The target was a TusE/DsrC/DsvC family sulfur relay protein from Thermodesulfobacteriota.

Target sequence: MTSIESTGQPALILCTEDGTEIEFDEEGYFMDETQWSEAVCRKLAAQCGLTEMQDQHWKVLYAYREFYAYNGRAPLNKHLKSATGMSVLEMERLFPGGLKNGARRLCGLPNPKTCQ

Starting nanobody, numbered sequentially along the chain: QVQLVESGGGVVQPGRSLRLSCAASGFTFSIIRMGWYRQAPGKQRELVASIGNYTAITNYADSVKGRFTISRDNSKNTMYLQMNSLKPEDTAVYYCATSNSLRIKDGNEDHWGQGTQVTVSS

This is the structural model for those sequences.
């Protein structure tokens, strides 16, 4: 699969081992957030060069998901710092594409343009 | 598999306190909401309080604010509910429950304990 750009890119589709097709929008966000799983997340991460997901990666991704579940919106960097105990720079270095263009997609939260 | 076991229920007089415990096992990263629910006889199960696993965000039902405190101890993998100033209307079976879904609806959690009875007799 190719990396996602802001214009002209087709939606990505991943197939799970049970044959389910998971669709992503032009910006690389889940069309259906209920289809997120750790297995799907690992496949997406590998596509951007993150082939080994470590505890620190999961801590950041679940900080995103947990904040959203309670608040209905994505966390700010200060919320992620508080949840993870990591600096913004540490978290940015963990993900190809950093937080905004990396972890924000991998964590499975809805596209910010469609959920507000 | 996530397993949840409640303890600490009992019979107490109004104005007294109880502390409930929920021992959790079988997870490392997969739980994003832990909470206490209660169900009185003939009533629907209701959320009492919730706490996040990573963010430590807490929420309380209006009926218990200022009286109940939810907390957790990560070293023991245990969630607590400190219940002060108990009233007869707090009488219920109390359940701990968890979810790993972004679209959590109260009462539709992924994992539930067996419950512990709290009775506040006047």
């Amino acid at each position: 699969m190719t990396s996602i750009e802001s214009t002209g890119q087709p939606a990505l589709i991943l197939c799970t081992e049970d044959g389910t097709e998971i669709e992503f929008d032009e910006e690389g966000y889940f069309m259906d957030e209920t289809q997120w799983s750790e297995a799907v997340c690992r496949k997406l991460a590998a596509q951007c060069g993150l082939t080994e997901m470590q505890d620190q990666h999961w801590k950041v991704l679940y900080a995103y998901r947990e904040f959203y579940a309670y608040n209905g919106r994505a966390p700010l960097n200060k919320h992620l710092k508080s949840a993870t105990g990591m600096s913004v720079l540490e978290m940015e270095r963990l993900f190809p594409g950093g937080l905004k263009n990396g972890a924000r997609r991998l964590c499975g939260l809805p596209n910010p343009k469609t959920c507000q | 598999q996530v397993q949840l076991v409640e303890s600490g229920g009992g019979v107490v007089q109004p104005g007294r306190s109880l502390r409930l415990s929920c021992a959790a096992s079988g997870f490392t990263f997969s739980i994003i909401r832990m909470g206490w629910y209660r169900q009185a006889p003939g009533k629907q199960r209701e959320l009492v309080a919730s706490i996040g696993n990573y963010t430590a965000i807490t929420n309380y039902a209006d009926s218990v604010k200022g009286r109940f405190t939810i907390s957790r101890d990560n070293s023991k993998n245990t969630m607590y509910l400190q219940m002060n100033s108990l009233k007869p209307e707090d009488t219920a079976v109390y359940y701990c429950a968890t979810s790993n879904s972004l679209r959590i609806k109260d009462g539709n959690e992924d994992h539930w304990g067996q419950g512990t009875q709290v009775t506040v007799s006047s």

All structures and binding changes described here came from computational predictions of the interface, and none was measured.

The first round combined R33I in the nanobody's CDR1 with G52N and Y54I in CDR2, and predicted binding was much weaker. R33 had rested against target Y70, to which the G52 backbone was hydrogen-bonded, while Y54 had lain on target Y62 and E66. The variant could not be placed reliably, and the loss could not be assigned to any one swap.

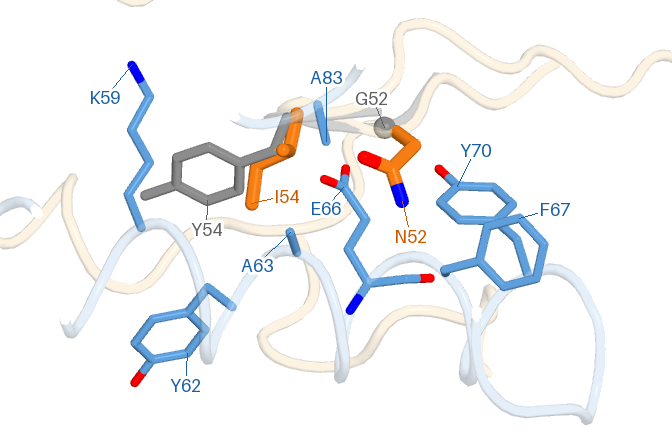
Y54I and G52N, laid onto the earlier pose near target Y62, E66 and Y70, with old side chains gray, new ones orange and target residues blue. The close-ups each come from a single predicted structure, whose polar contacts are dashed; some don't hold up in repeat predictions, and the text doesn't count them.

I32F in CDR1, together with L102Y and R103I in CDR3, scored far below the baseline, which was still the starting design. I32 had touched target R65 and E66, and L102 had nestled among target E33, R65, Y68 and L109. R103 had formed a salt bridge with target E33 and a hydrogen bond to Y68, neither of which an isoleucine side chain can supply. No dependable pose emerged, and either lost polar contacts or added aromatic bulk could have been responsible.

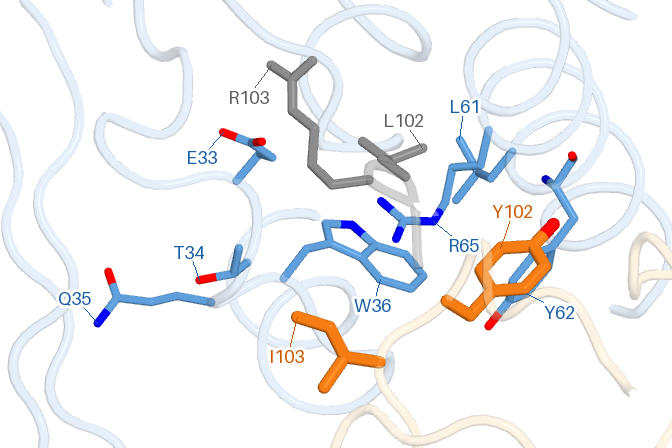
L102Y and R103I, laid onto the earlier pose near target E33, W36, Y62 and R65.

On its own, G52L in CDR2 was predicted to be harmful. Glycine had brought its backbone within hydrogen-bonding distance of target Y70, whereas the leucine variant had no well-defined placement. A side chain here may have obstructed that approach or disfavored the shape of the loop.

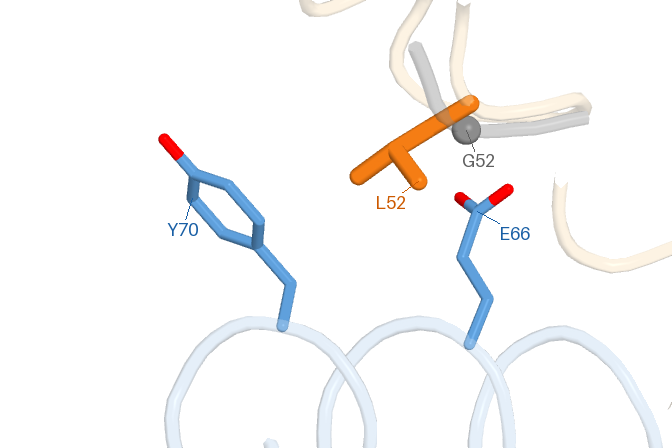
G52L beside target E66 and Y70.

The CDR3 swap L102R made predicted binding far weaker. Leucine had occupied a patch formed by target Y68, L109, E33 and R65. Arginine could in principle have paired with that glutamate, but no convincing complex resulted. Its length, and a positive charge so near target R65, probably suited the patch poorly.

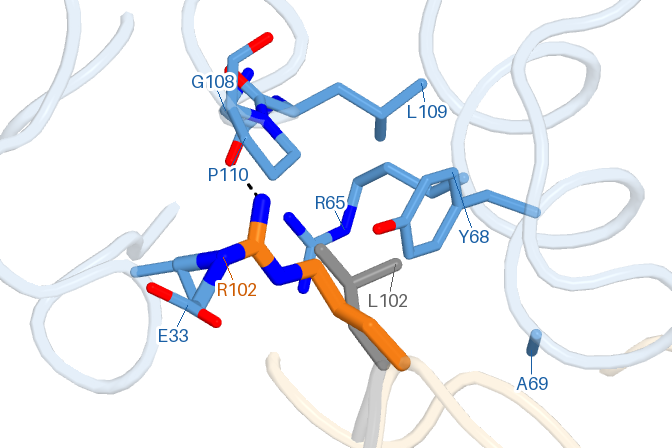
L102R among target E33, R65, Y68 and L109.

At the same position, L102Y also scored far below the baseline. The leucine's contacts gave way to an uncertain pose, showing that this part of the second round was damaging by itself. Because tyrosine is uncharged, the result suggested that shape mattered too, with a broad, rigid ring fitting poorly where a smaller branched chain had sat.

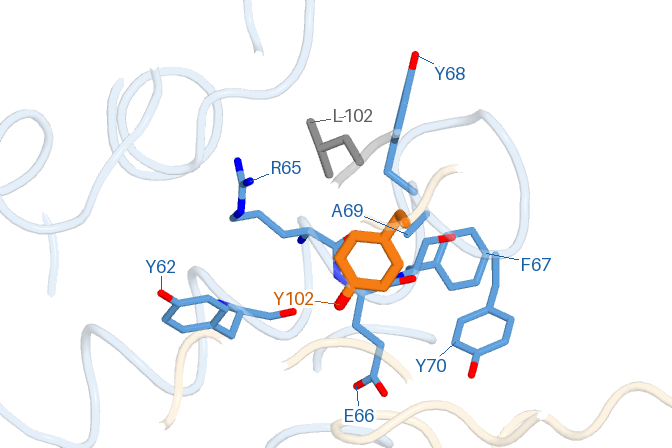
L102Y, laid onto the earlier pose near target R65, Y68 and A69.

With T55L in CDR2, predicted binding was stronger, and the variant became the baseline. Threonine had contributed a backbone hydrogen bond to target E66. Leucine kept that bond and also settled against target E66, F67 and Y70. The larger nonpolar side chain apparently reached a partly aromatic surface that threonine had left unused.

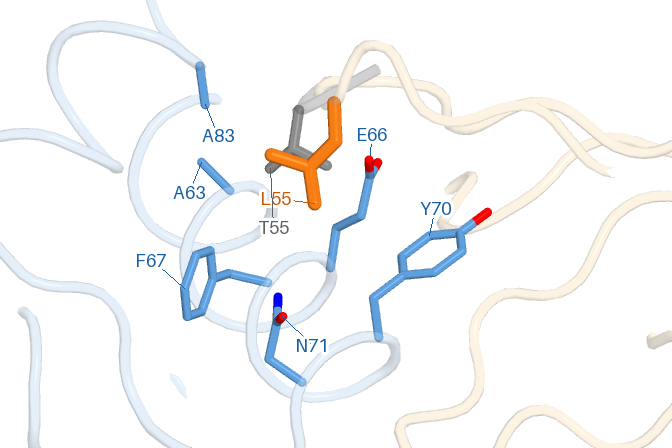
T55L beside target E66, F67 and Y70.

Next came F29I in CDR1, which was predicted to be very harmful. The phenylalanine had lain against target D55, W58 and K59, and with isoleucine the nanobody's position became uncertain. A shorter side chain that branches near the backbone may have lacked the reach to cover this surface.

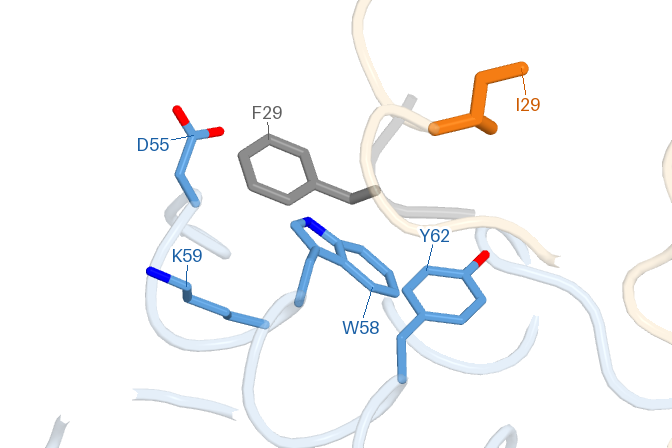
F29I near target D55, W58, K59 and Y62.

A round joining S30G and I32M in CDR1 with Y54I in CDR2 scored above the baseline, and all three swaps were carried forward. S30 had leaned on target Y62, whereas glycine only grazed Y62 and E38. M32 retained the contacts with target R65 and E66 and added Y62. I54 kept its backbone bond to target E66 and its packing with Y62 and A63, while trading packing against E66 for K59 and A83.

Neighboring contacts changed as well. Nanobody T28 and the F29 backbone gained hydrogen bonds to target E38, and F29 met target Y62. Nanobody F27 left target E38 and W58, and nanobody R33 left target Y70. The benefit may have come from this broader resettling, and no single swap could be credited. Y54I, also present in the first round, was at least tolerated in this company.

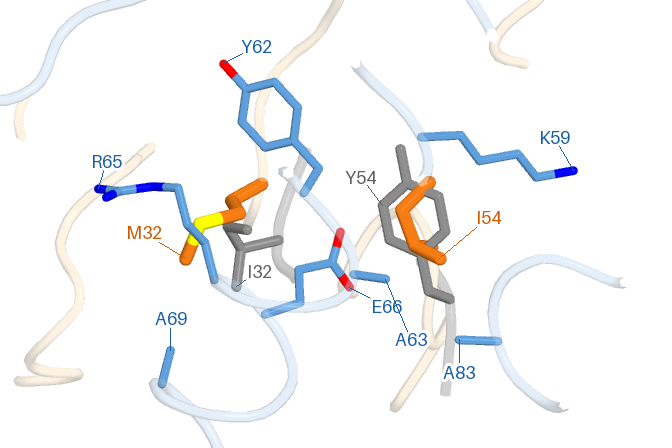
Y54I and I32M beside target K59, Y62, A63, R65, E66 and A83.

F29M was predicted to be helpful and entered the baseline. Phenylalanine had contacted target D55, W58 and Y62, with a backbone bond to E38; methionine instead lay against target W36 and E38. Nanobody T28 lost its bond to target E38, but the G30 backbone gained bonds to target E38 and Y62. Unlike the isoleucine tried earlier, methionine is long, unbranched and flexible, which may have let it reach a neighboring surface while the loop drew closer.

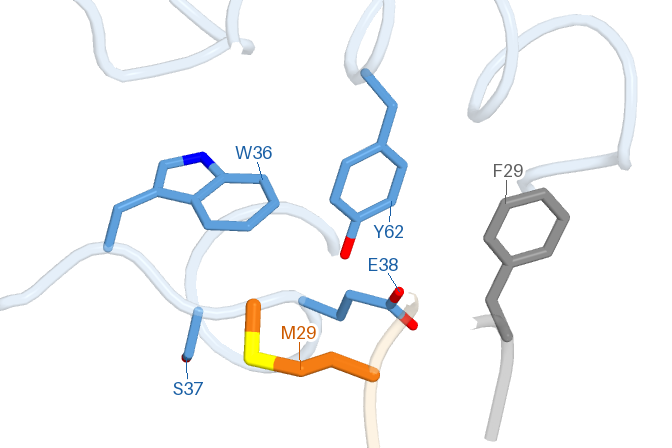
F29M near target W36, E38 and Y62, with the old binder laid onto the new pose.

Predicted binding became much weaker with N53P in CDR2. The asparagine had hydrogen-bonded to target E66 through its backbone, and the proline variant yielded no trustworthy pose. Proline lacks an amide hydrogen and restricts the main chain, so it probably disrupted that bond or the loop presenting it.

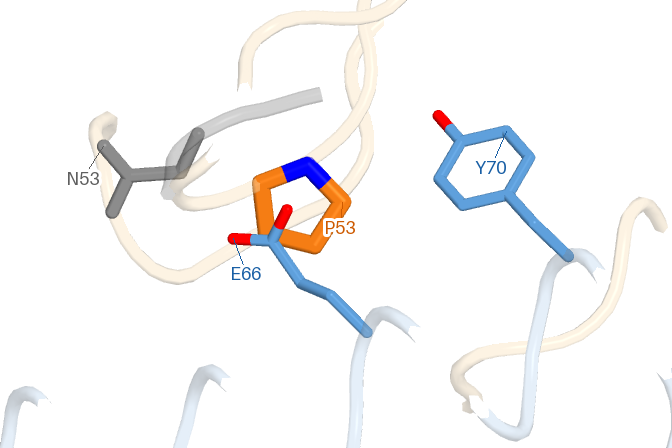
N53P, laid onto the earlier pose near target E66 and Y70.

I104V in CDR3 scored far below the baseline. Isoleucine had rested on target A69 and Y70, whereas valine held no consistent contact with the target. The two differ by only a methylene group, so this nonpolar contact seemed to depend closely on reach.

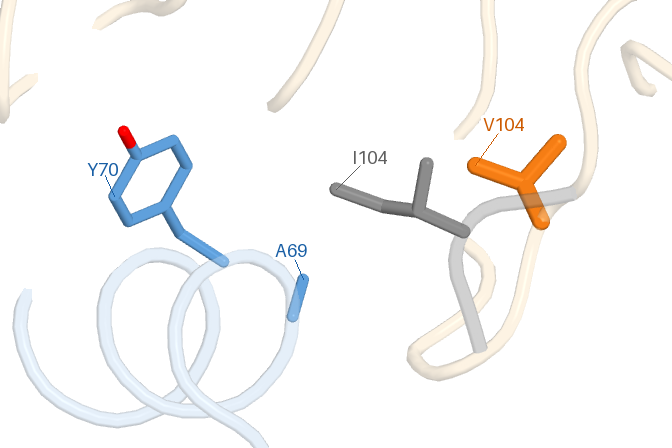
I104V beside target A69 and Y70.

In CDR1, G30N was predicted to be strongly harmful. Asparagine touched target Y62, but the backbone bonds that glycine had made to target E38 and Y62 disappeared. Nanobody M29 also lost target W36 and E38, and nanobody I54 lost packing against target E66. The added side chain likely held the loop away from the surface, spreading the damage beyond its own position.

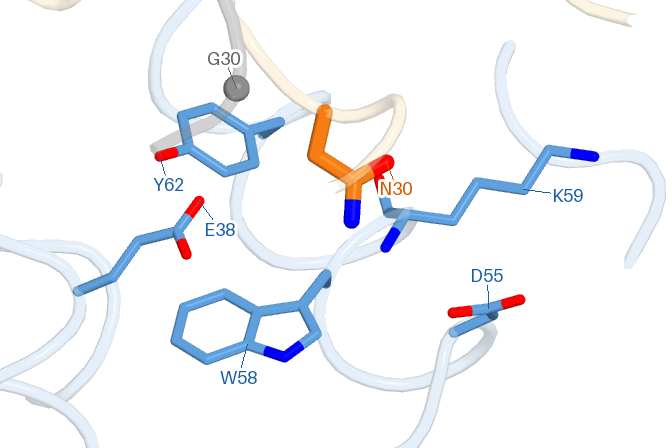
G30N near target E38, W58 and Y62.

Combining M29F in CDR1 with L55G and A56D in CDR2 gave far weaker predicted binding. The swaps removed the methionine that met target W36 and E38 and the leucine that by then contacted target E66, F67 and A83. They also put a negative charge where alanine had brushed target E66. Lost packing and charge repulsion were both plausible causes, but the variant had no reliable pose and the effects could not be separated.

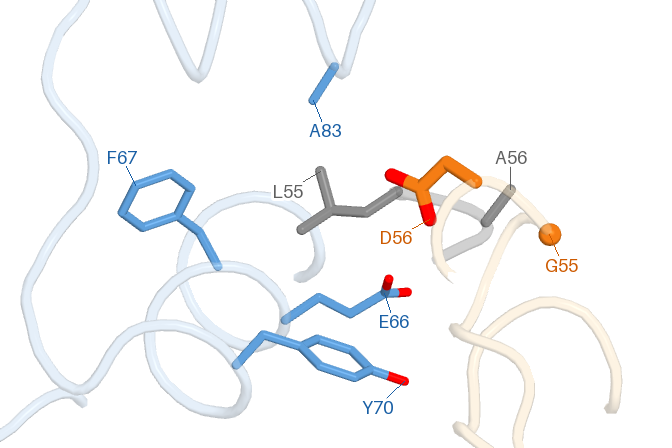
L55G and A56D, laid onto the earlier pose near target E66, F67, Y70 and A83.

The CDR3 variant I104K scored far below the baseline. Lysine only skimmed target A69 and Y70, where isoleucine had packed. In CDR1, M29 moved from target W36 to W58, G30 lost its bond to target Y62, and T28 regained one to target E38. Taken with the valine result, this suggested that position 104 needed nonpolar bulk at a particular distance, which length alone could not provide.

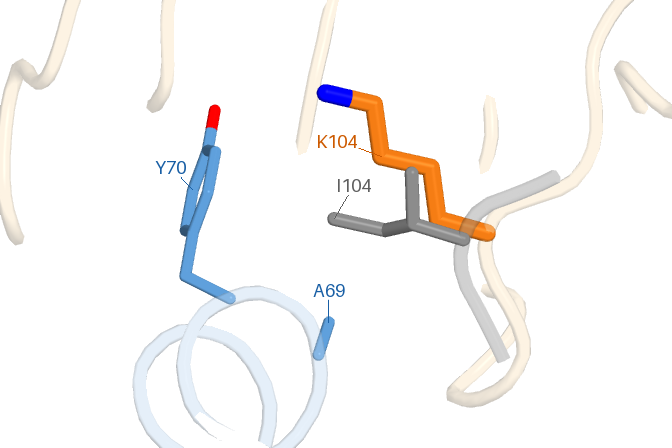
I104K beside target A69 and Y70.

N53H in CDR2 was predicted to be harmless but brought no clear gain, so the baseline kept asparagine. Histidine preserved the backbone bond to target E66, although nanobody L55 lost touch with target A83. The contrast with proline implied that the main chain mattered more here than the identity of the side chain.

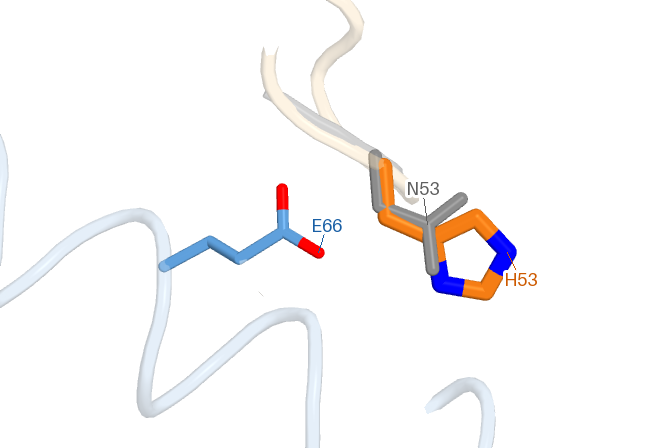
N53H beside target E66.

When G30A in CDR1 accompanied I51T and G52E in CDR2, predicted binding was much weaker. G30 had made backbone bonds to target E38 and Y62, and G52 to target Y70, which nanobody I51 had only lightly touched. The variant found no clear placement. Crowding at the glycine positions would have fitted earlier rounds, and target E66 might have repelled the new glutamate, but neither cause was isolated.

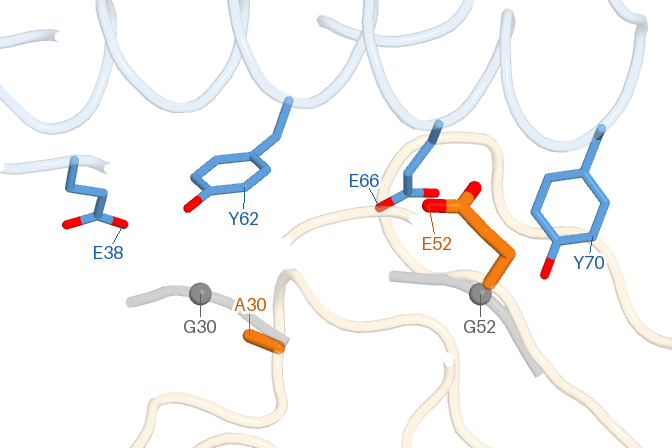
G52E and G30A, laid onto the earlier pose near target E38, Y62, E66 and Y70.

M32Y and R33F in CDR1, made with I57L in CDR2, were together predicted to be very harmful. M32 had stretched across target Y62, R65 and E66, while nanobody R33 and I57 had both met target Y70. The new rings may have been too bulky to lie against the target helix, although the uncertain pose left the cause open.

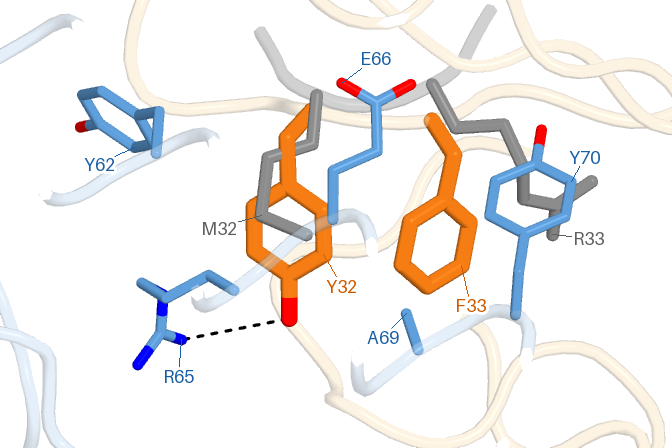
M32Y and R33F near target Y62, R65, E66 and Y70.

L102D in CDR3 scored far below the baseline. Aspartate removed the leucine's nonpolar surface from target Y68 and L109 and would have brought a negative charge near target E33. No credible pose was found. With arginine, tyrosine and aspartate all disfavored, this patch appeared to prefer a medium-sized aliphatic side chain despite its charged residues.

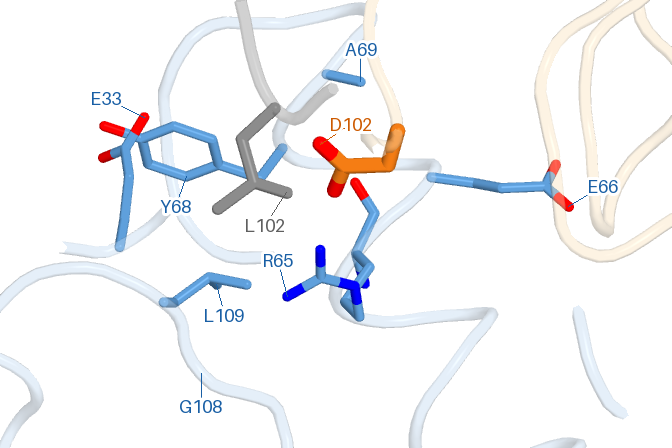
L102D, laid onto the earlier pose near target E33, R65, Y68 and L109.

The best design overall carried F29M, S30G, I32M, Y54I and T55L. Its predicted binding was far stronger than that of the starting nanobody, and its interface was modelled with confidence.

Final sequence: QVQLVESGGGVVQPGRSLRLSCAASGFTMGIMRMGWYRQAPGKQRELVASIGNILAITNYADSVKGRFTISRDNSKNTMYLQMNSLKPEDTAVYYCATSNSLRIKDGNEDHWGQGTQVTVSS

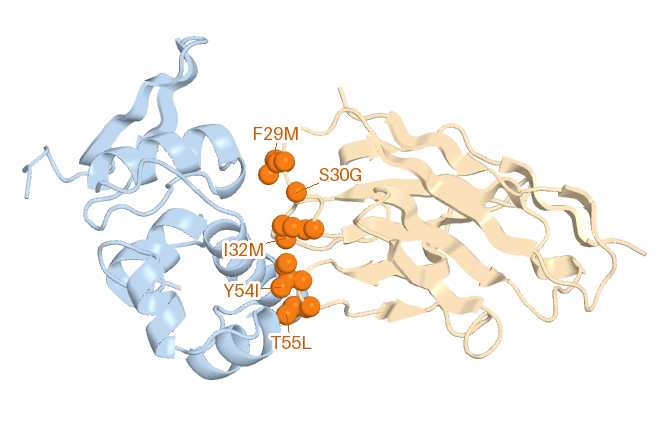
The whole final complex, with the target pale blue, the nanobody pale orange and side chains that differ from the start as orange spheres.

The predictions favored a binder that set its backbone close to the target helix bearing Y62, E66 and Y70, and surrounded those hydrogen bonds with nonpolar packing. In CDR1, this meant a flexible methionine at 29 against target W36 and E38, and glycine at 30 for backbone bonds to target E38 and Y62. In CDR2, it meant glycine at 52 beside target Y70, a main chain at 53 to 55 able to bond with target E66, and leucine at 55 against target F67. Position 53 accepted asparagine or histidine. Nanobody M32 and I54 lay along the helix, and nanobody R33 and I57 met target Y70, though these positions were changed only in combinations.

In CDR3, the predictions favored leucine at 102 against target Y68 and L109, and isoleucine at 104 against target A69 and Y70. Nanobody R103 supplied a salt bridge to target E33, but its contribution was never tested alone. The changes to avoid were larger residues in place of the glycines at 30 and 52, isoleucine at 29, proline at 53, charged or aromatic residues at 102, and a shorter or charged side chain at 104.